# Fitting a minibinder to a RelE/ParE toxin, swap by swap

A phenylalanine sits on a strand of our target, beside two helices that offer greasy side chains bordered by charged ones. The target is a bacterial RelE/ParE family toxin from a type II toxin-antitoxin system, and its partner here is a helical minibinder of 73 residues. Every structure and outcome below is computed, not measured.

The target sequence: MTPVRFLRDAQRELVETARYYERCSSGLGGSFLDEIARVVEFLSNHPEAGRPLGSGYRRLLAQRFPYALIYRVTDKGVICVAVAHARRDPGYWRRRNRRST

The starting binder: EEIFEAFEEVLKRFSPDDGEFFRRLFEKSLKHHKSPSALVILLFILASSSSSSSRIAAAYYRYFDLILERLSR

Co-folded model of the target and the binder:
Amino acid sequence: MTPVRFLRDAQRELVETARYYERCSSGLGGSFLDEIARVVEFLSNHPEAGRPLGSGYRRLLAQRFPYALIYRVTDKGVICVAVAHARRDPGYWRRRNRRST
Amino acid sequence: EEIFEAFEEVLKRFSPDDGEFFRRLFEKSLKHHKSPSALVILLFILASSSSSSSRIAAAYYRYFDLILERLSR
């Protein structure tokens, strides 16, 4: 099992999205978090399952909500850099991981 | 019982506003006869990302098999 960690910006996105759904309908925030937990569990067992995005990033879509985990696989495990709405500007999360080039 | 106590320990790692939000979700899950297992393990992962507490890691391992059983669809 590969460890999964979330950058602070990704954690914030996860919590904000859960709050949004819970305001929409009681219990929906919990359903969102349940779906993300399934995705994280799957990712910990299959870290290379997500679609490659270049520069080492991968994207794994949730099935029940229009959100994806954007992540990298490193020597120390999986690092989730964003919990991104499918319609959000692609690549907005790239600044969260500095590149020297 | 055990899940409830582990959940309260994890909640202490978040802001008061976020902790209150998660507790409300946990209580709603119980009232609707849903298992809160996935919520608990996800919050442990989040807390572990910002903390290296061995107590949180131990709680994660304790509930891990239960969560896997519930998520094995």

That phenylalanine is target Phe6. In the starting model, binder helix 3 lies against it and against target Leu14 and Leu33, while helix 2 covers the area around target Arg19. Each step alters the parent sequence, meaning the best design so far.

## L71Y

Is L71Y an improvement over the parent sequence? No, its predicted binding is on par. Binder Leu71, in helix 4, hydrogen bonds to target Arg38 through its backbone, whereas tyrosine only grazes target Arg38 and Glu41. The ring seems to find little to hold, so leucine stays.

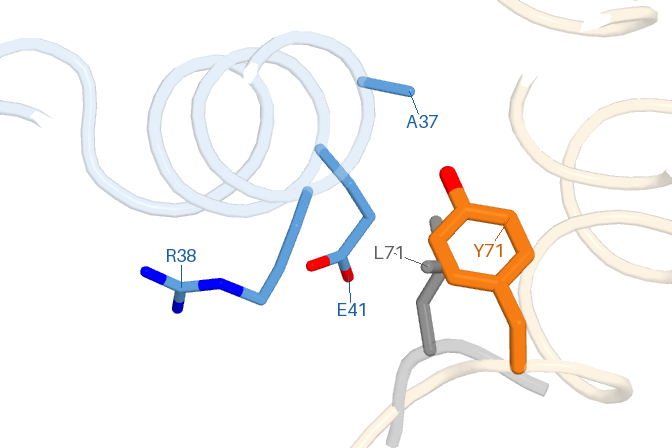
L71Y near target Ala37, Arg38 and Glu41, with the old side chain gray, the new one orange and target residues blue. Each close-up shows one of several predicted models, with close polar atoms joined by dashes; the discussion ignores those that don't recur across predictions.

## L39N, L42H and L68I

Which way does binding move with L39N, L42H and L68I? Sharply downward, the prediction says. Binder Leu39 rests on target Leu33, Leu42 on target Leu14, Leu33 and Ile36, and Leu68 on target Glu41. The variant cannot be placed reliably and is dropped. Polar groups on a greasy patch are a likely cause, though no swap is tested alone.

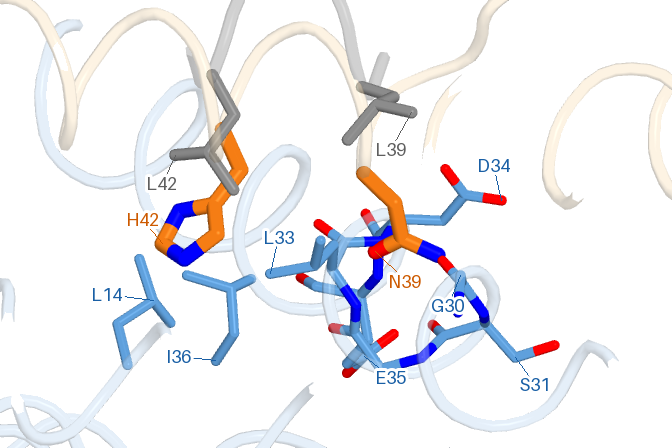
L42H and L39N laid onto the parent's pose, near target Leu14, Leu33 and Ile36.

## A38L and S72H

Would ordering A38L with S72H give us a better binder? Yes, a better one is predicted. Binder Ala38 touches only target Asp34, but leucine also reaches Ala37 and Arg38, plausibly filling spare room along that helix. Binder position 72 has no stable contact before or after, while the Leu46 backbone gains a hydrogen bond to target Gln11. Both swaps join the parent sequence.

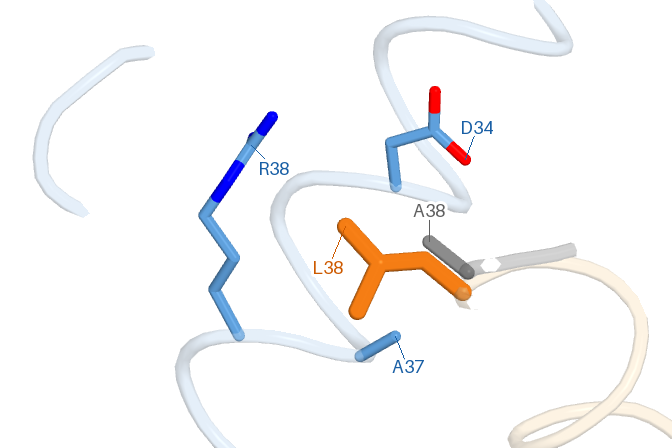
A38L beside target Asp34, Ala37 and Arg38.

## L46Y and S49V

Do L46Y and S49V improve on the parent sequence? No, they are a large predicted setback. Binder Leu46 nestles among target Phe6, Gln11 and Leu14, and binder Ser49 hydrogen bonds to the Phe6 backbone. No dependable complex emerges with the swaps, perhaps because tyrosine crowds the site and valine lacks serine's hydroxyl. Neither is kept.

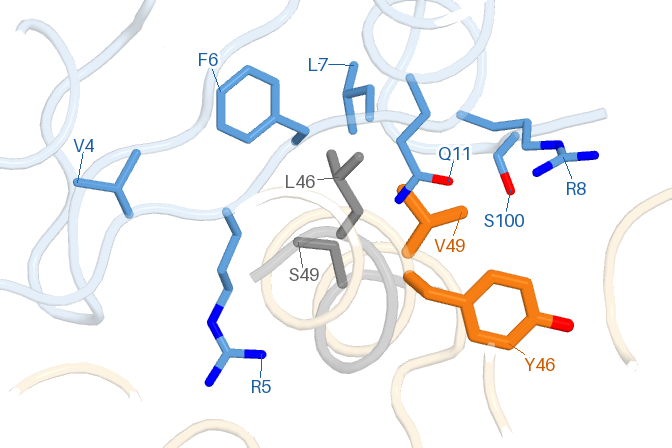
S49V and L46Y near target Arg5, Phe6 and Gln11.

## I45F, L46H and S49F

Where do I45F, L46H and S49F take binding? Far downward, by computation. All three original binder residues touch target Phe6, and with rings in their place the docking becomes uncertain. Aromatic rings can stack well, but there may be no room for them here. The parent sequence stands.

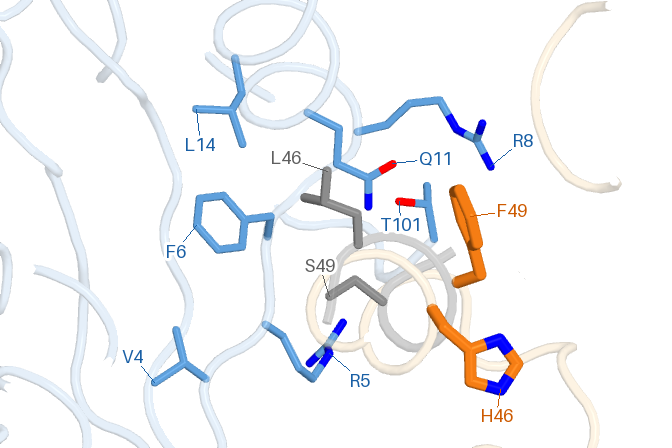
S49F and L46H near target Phe6, Gln11 and Leu14.

## S29R and S50N

Would S29R with S50N buy us a better binder? Yes, according to the prediction. Binder Ser29 has no lasting contact, while the longer arginine forms a salt bridge with target Asp34 and hydrogen bonds to the Gly30 backbone. Binder Asn50 keeps serine's hydrogen bond to target Gln11 and adds packing against Arg8.

Elsewhere in the binder, His72 gains a hydrogen bond to target Glu41, Phe22 and Leu39 leave target Leu33, and Leu46 loses its backbone bond to target Gln11. The gains apparently outweigh the losses, and both swaps carry forward.

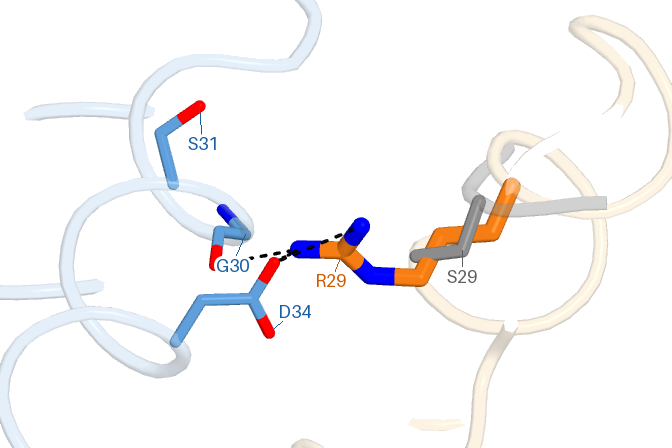
S29R beside target Gly30, Ser31 and Asp34.

## L68A

Is L68A an advance on the parent sequence? No, predicted binding slips backward. Binder Leu68 leans on target Met1 and Glu41, while the shorter alanine only brushes Glu41. Binder Phe22 and Leu39 regain target Leu33, but binder Arg29 and His72 lose their hydrogen bonds to target Gly30 and Glu41. Leucine may help seat helix 4, and it stays.

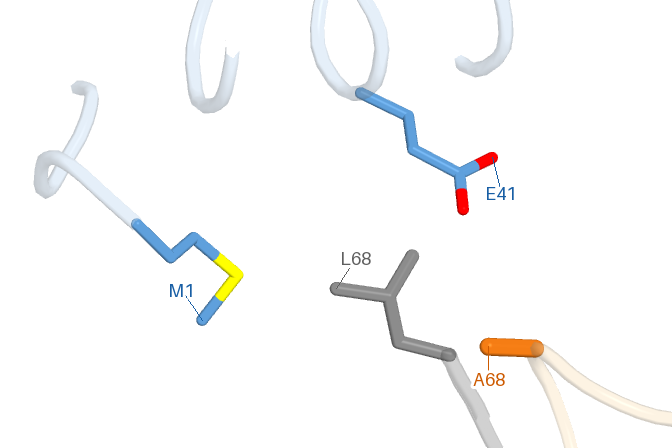
L68A near target Met1 and Glu41.

## D17E, A58K and L68A

In which direction do D17E, A58K and L68A shift binding? Neither way, as modelled. Binder Glu17 keeps aspartate's backbone hydrogen bond to target Arg19, position 58 remains off the interface, and Ala68 gives up leucine's contacts. Since L68A alone hurts, the other swaps may compensate, though the contacts don't show how. The parent sequence is unchanged.

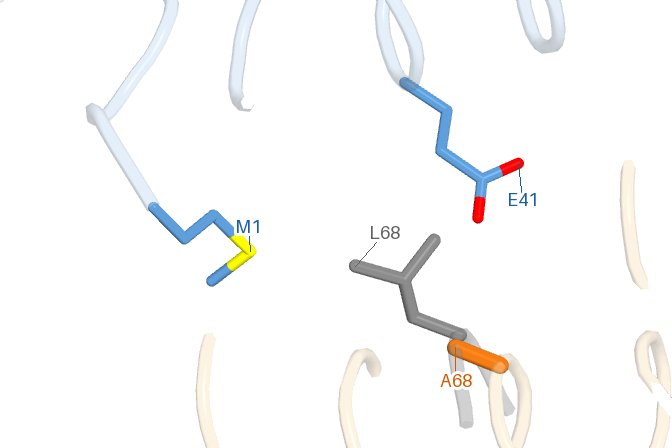
L68A with target Met1 and Glu41.

## F21Y and L68Y

Would ordering F21Y with L68Y get us a better binder? No, a much worse one is expected. Binder Phe21 lies across target Ala18, Arg19 and Glu22, and Leu68 meets target Met1 and Glu41. The variant has no trustworthy placement and is discarded. Added bulk or polarity at either position could be responsible.

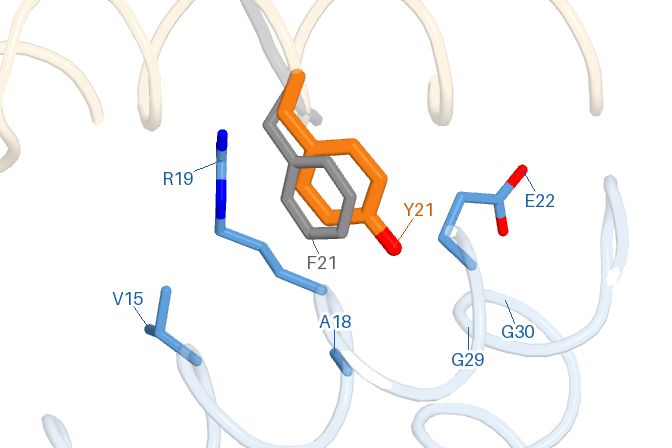
F21Y near target Ala18, Arg19 and Glu22.

## L38M, L42I and L46V

Does the trio L38M, L42I and L46V beat the parent sequence? No, it loses ground in the prediction. Binder Met38 keeps leucine's partners, but Ile42 trades target Leu14 for Ile36 and Ala37, and Val46 loses target Phe6 and Leu14, retaining only Gln11. Binder Phe22 and Leu39 return to target Leu33, yet uncovering Leu14 and Phe6 plausibly costs more. The leucines remain.

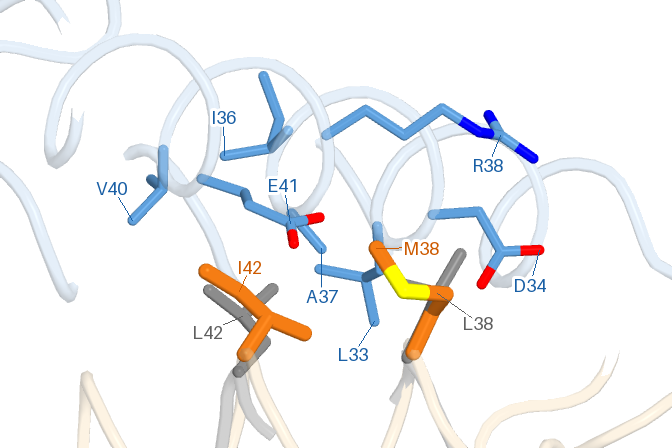
L42I and L38M near target Leu33, Asp34, Ile36, Ala37 and Arg38.

## I41Y

Which way does I41Y send binding? Upward, the calculation suggests. Binder Ile41 makes no consistent contact, whereas tyrosine reaches target Ala37, Val40 and Glu41. The longer, flatter side chain appears to widen the footprint of helix 3, even as binder Leu68 loses touch with target Glu41. This lone swap earns the credit and enters the parent sequence.

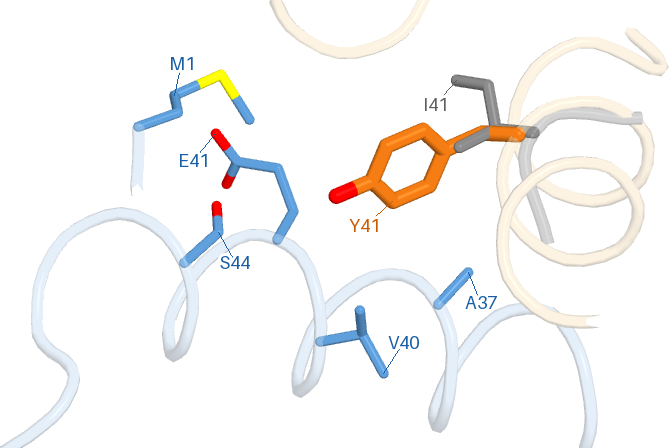
I41Y beside target Ala37, Val40 and Glu41.

## F21Q, F22V and F64L

Would F21Q, F22V and F64L deliver a better binder? No, the predicted binder is far worse. In the parent, Phe21 covers target Ala18, Arg19 and Glu22, Phe22 touches target Val15 and Leu33, and Phe64 meets target Met1. Without these rings no convincing complex forms, probably because too much nonpolar surface is lost. All three phenylalanines stay.

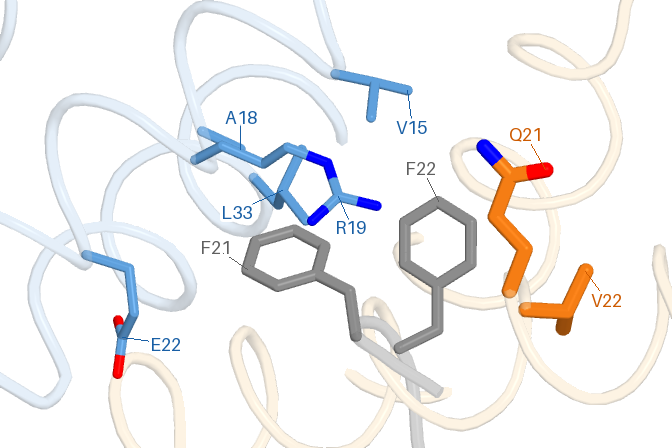
F21Q and F22V laid onto the parent's pose, near target Val15, Ala18, Arg19, Glu22 and Leu33.

## R13E, A58K and Y63L

Are R13E, A58K and Y63L an improvement? Yes, a predicted one. None of these binder positions holds a contact with the target before or after, and binder Leu68 loses target Met1, so the contacts don't explain the gain. An effect on the binder's own fold or charge pattern is possible. All three carry forward.

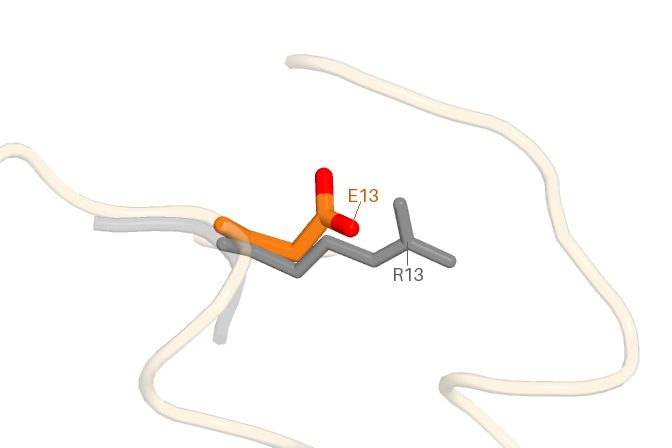
R13E, with no target residue close enough to draw.

## S48A and L68A

How does binding shift with S48A and L68A? Downward, in the model. In this parent neither binder position engages the target, and neither alanine does, while binder Tyr41 picks up target Ala37. The contacts leave the decline unexplained, although Leu68 may support the binder's own structure. Both swaps are set aside.

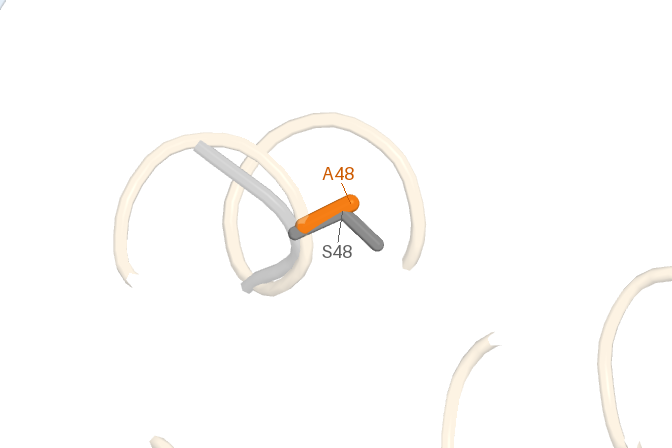
S48A, with no target residue within drawing range.

## D17M and D18N

Would ordering D17M with D18N yield a better binder? No, a far worse one is predicted. Target Arg19 is held by the backbone of binder Asp17 and by a salt bridge from binder Asp18. The variant has no reliable docking position and is dropped. Removing negative charge beside that arginine is the likely problem, though the two swaps aren't separated.

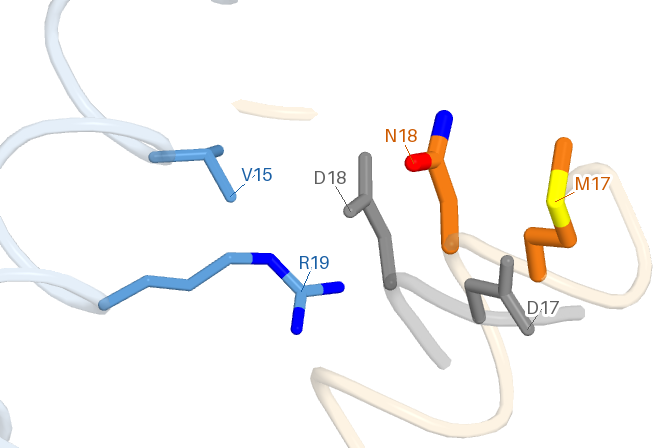
D18N and D17M laid onto the parent's pose, near target Val15 and Arg19.

## F21Y and L46F

Does F21Y with L46F outdo the parent sequence? No, modelled binding falls back. Each new ring keeps its predecessor's target partners, but binder Phe22 loses target Leu33, binder Leu42 loses target Ile36, and binder Lys28 loses its salt bridge to target Glu22. The larger side chains may nudge their neighbours out of place, and neither is kept.

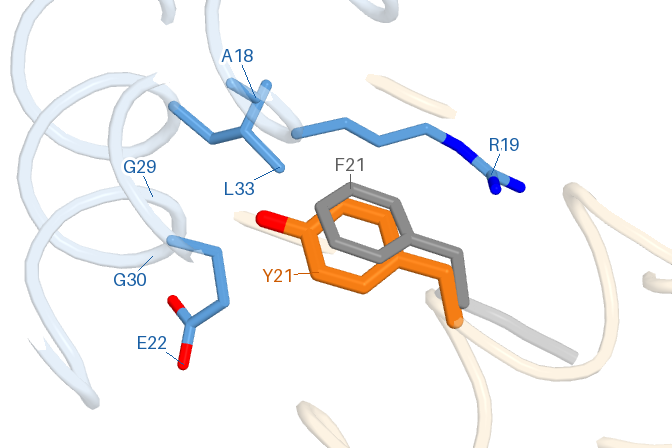
F21Y near target Ala18, Arg19, Glu22 and Leu33.

## The resulting design

The best design carries R13E, S29R, A38L, I41Y, S50N, A58K, Y63L and S72H. It is predicted to bind far better than the start, and its interface is modelled with confidence.

Its sequence: EEIFEAFEEVLKEFSPDDGEFFRRLFEKRLKHHKSPSLLVYLLFILASSNSSSSRIAKAYYRLFDLILERLHR

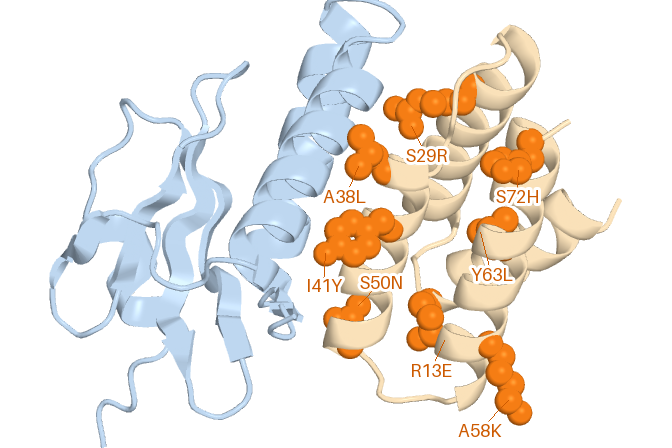
The final complex, with the target pale blue, the binder pale orange and side chains that differ from the start as orange spheres.

## What this target wants

The predictions favor a closely fitted nonpolar centre. Binder Leu42, Ile45 and Leu46 cover the patch around target Phe6, Leu14 and Leu33, with binder Phe21 and Phe22 extending the cover toward target Ala18 and Val15. Every variant that changes these residues fares worse, though always with several swaps at once. There is room to grow along the target helix from Asp34 to Glu41, which suits leucine at binder position 38 and tyrosine at 41.

Around the rim, the predictions favor complementary polar groups: binder Asp18 for target Arg19, binder Lys28 and Arg29 for target Glu22 and Asp34, and compact hydrogen bonders, binder Ser49 and Asn50, for the target's Phe6 backbone, Arg8 and Gln11. They argue against polar residues in the centre, rings or a shorter side chain at binder position 46, neutralizing the acidic pair at 17 and 18, and trimming Leu68 to alanine, even when it no longer touches the target.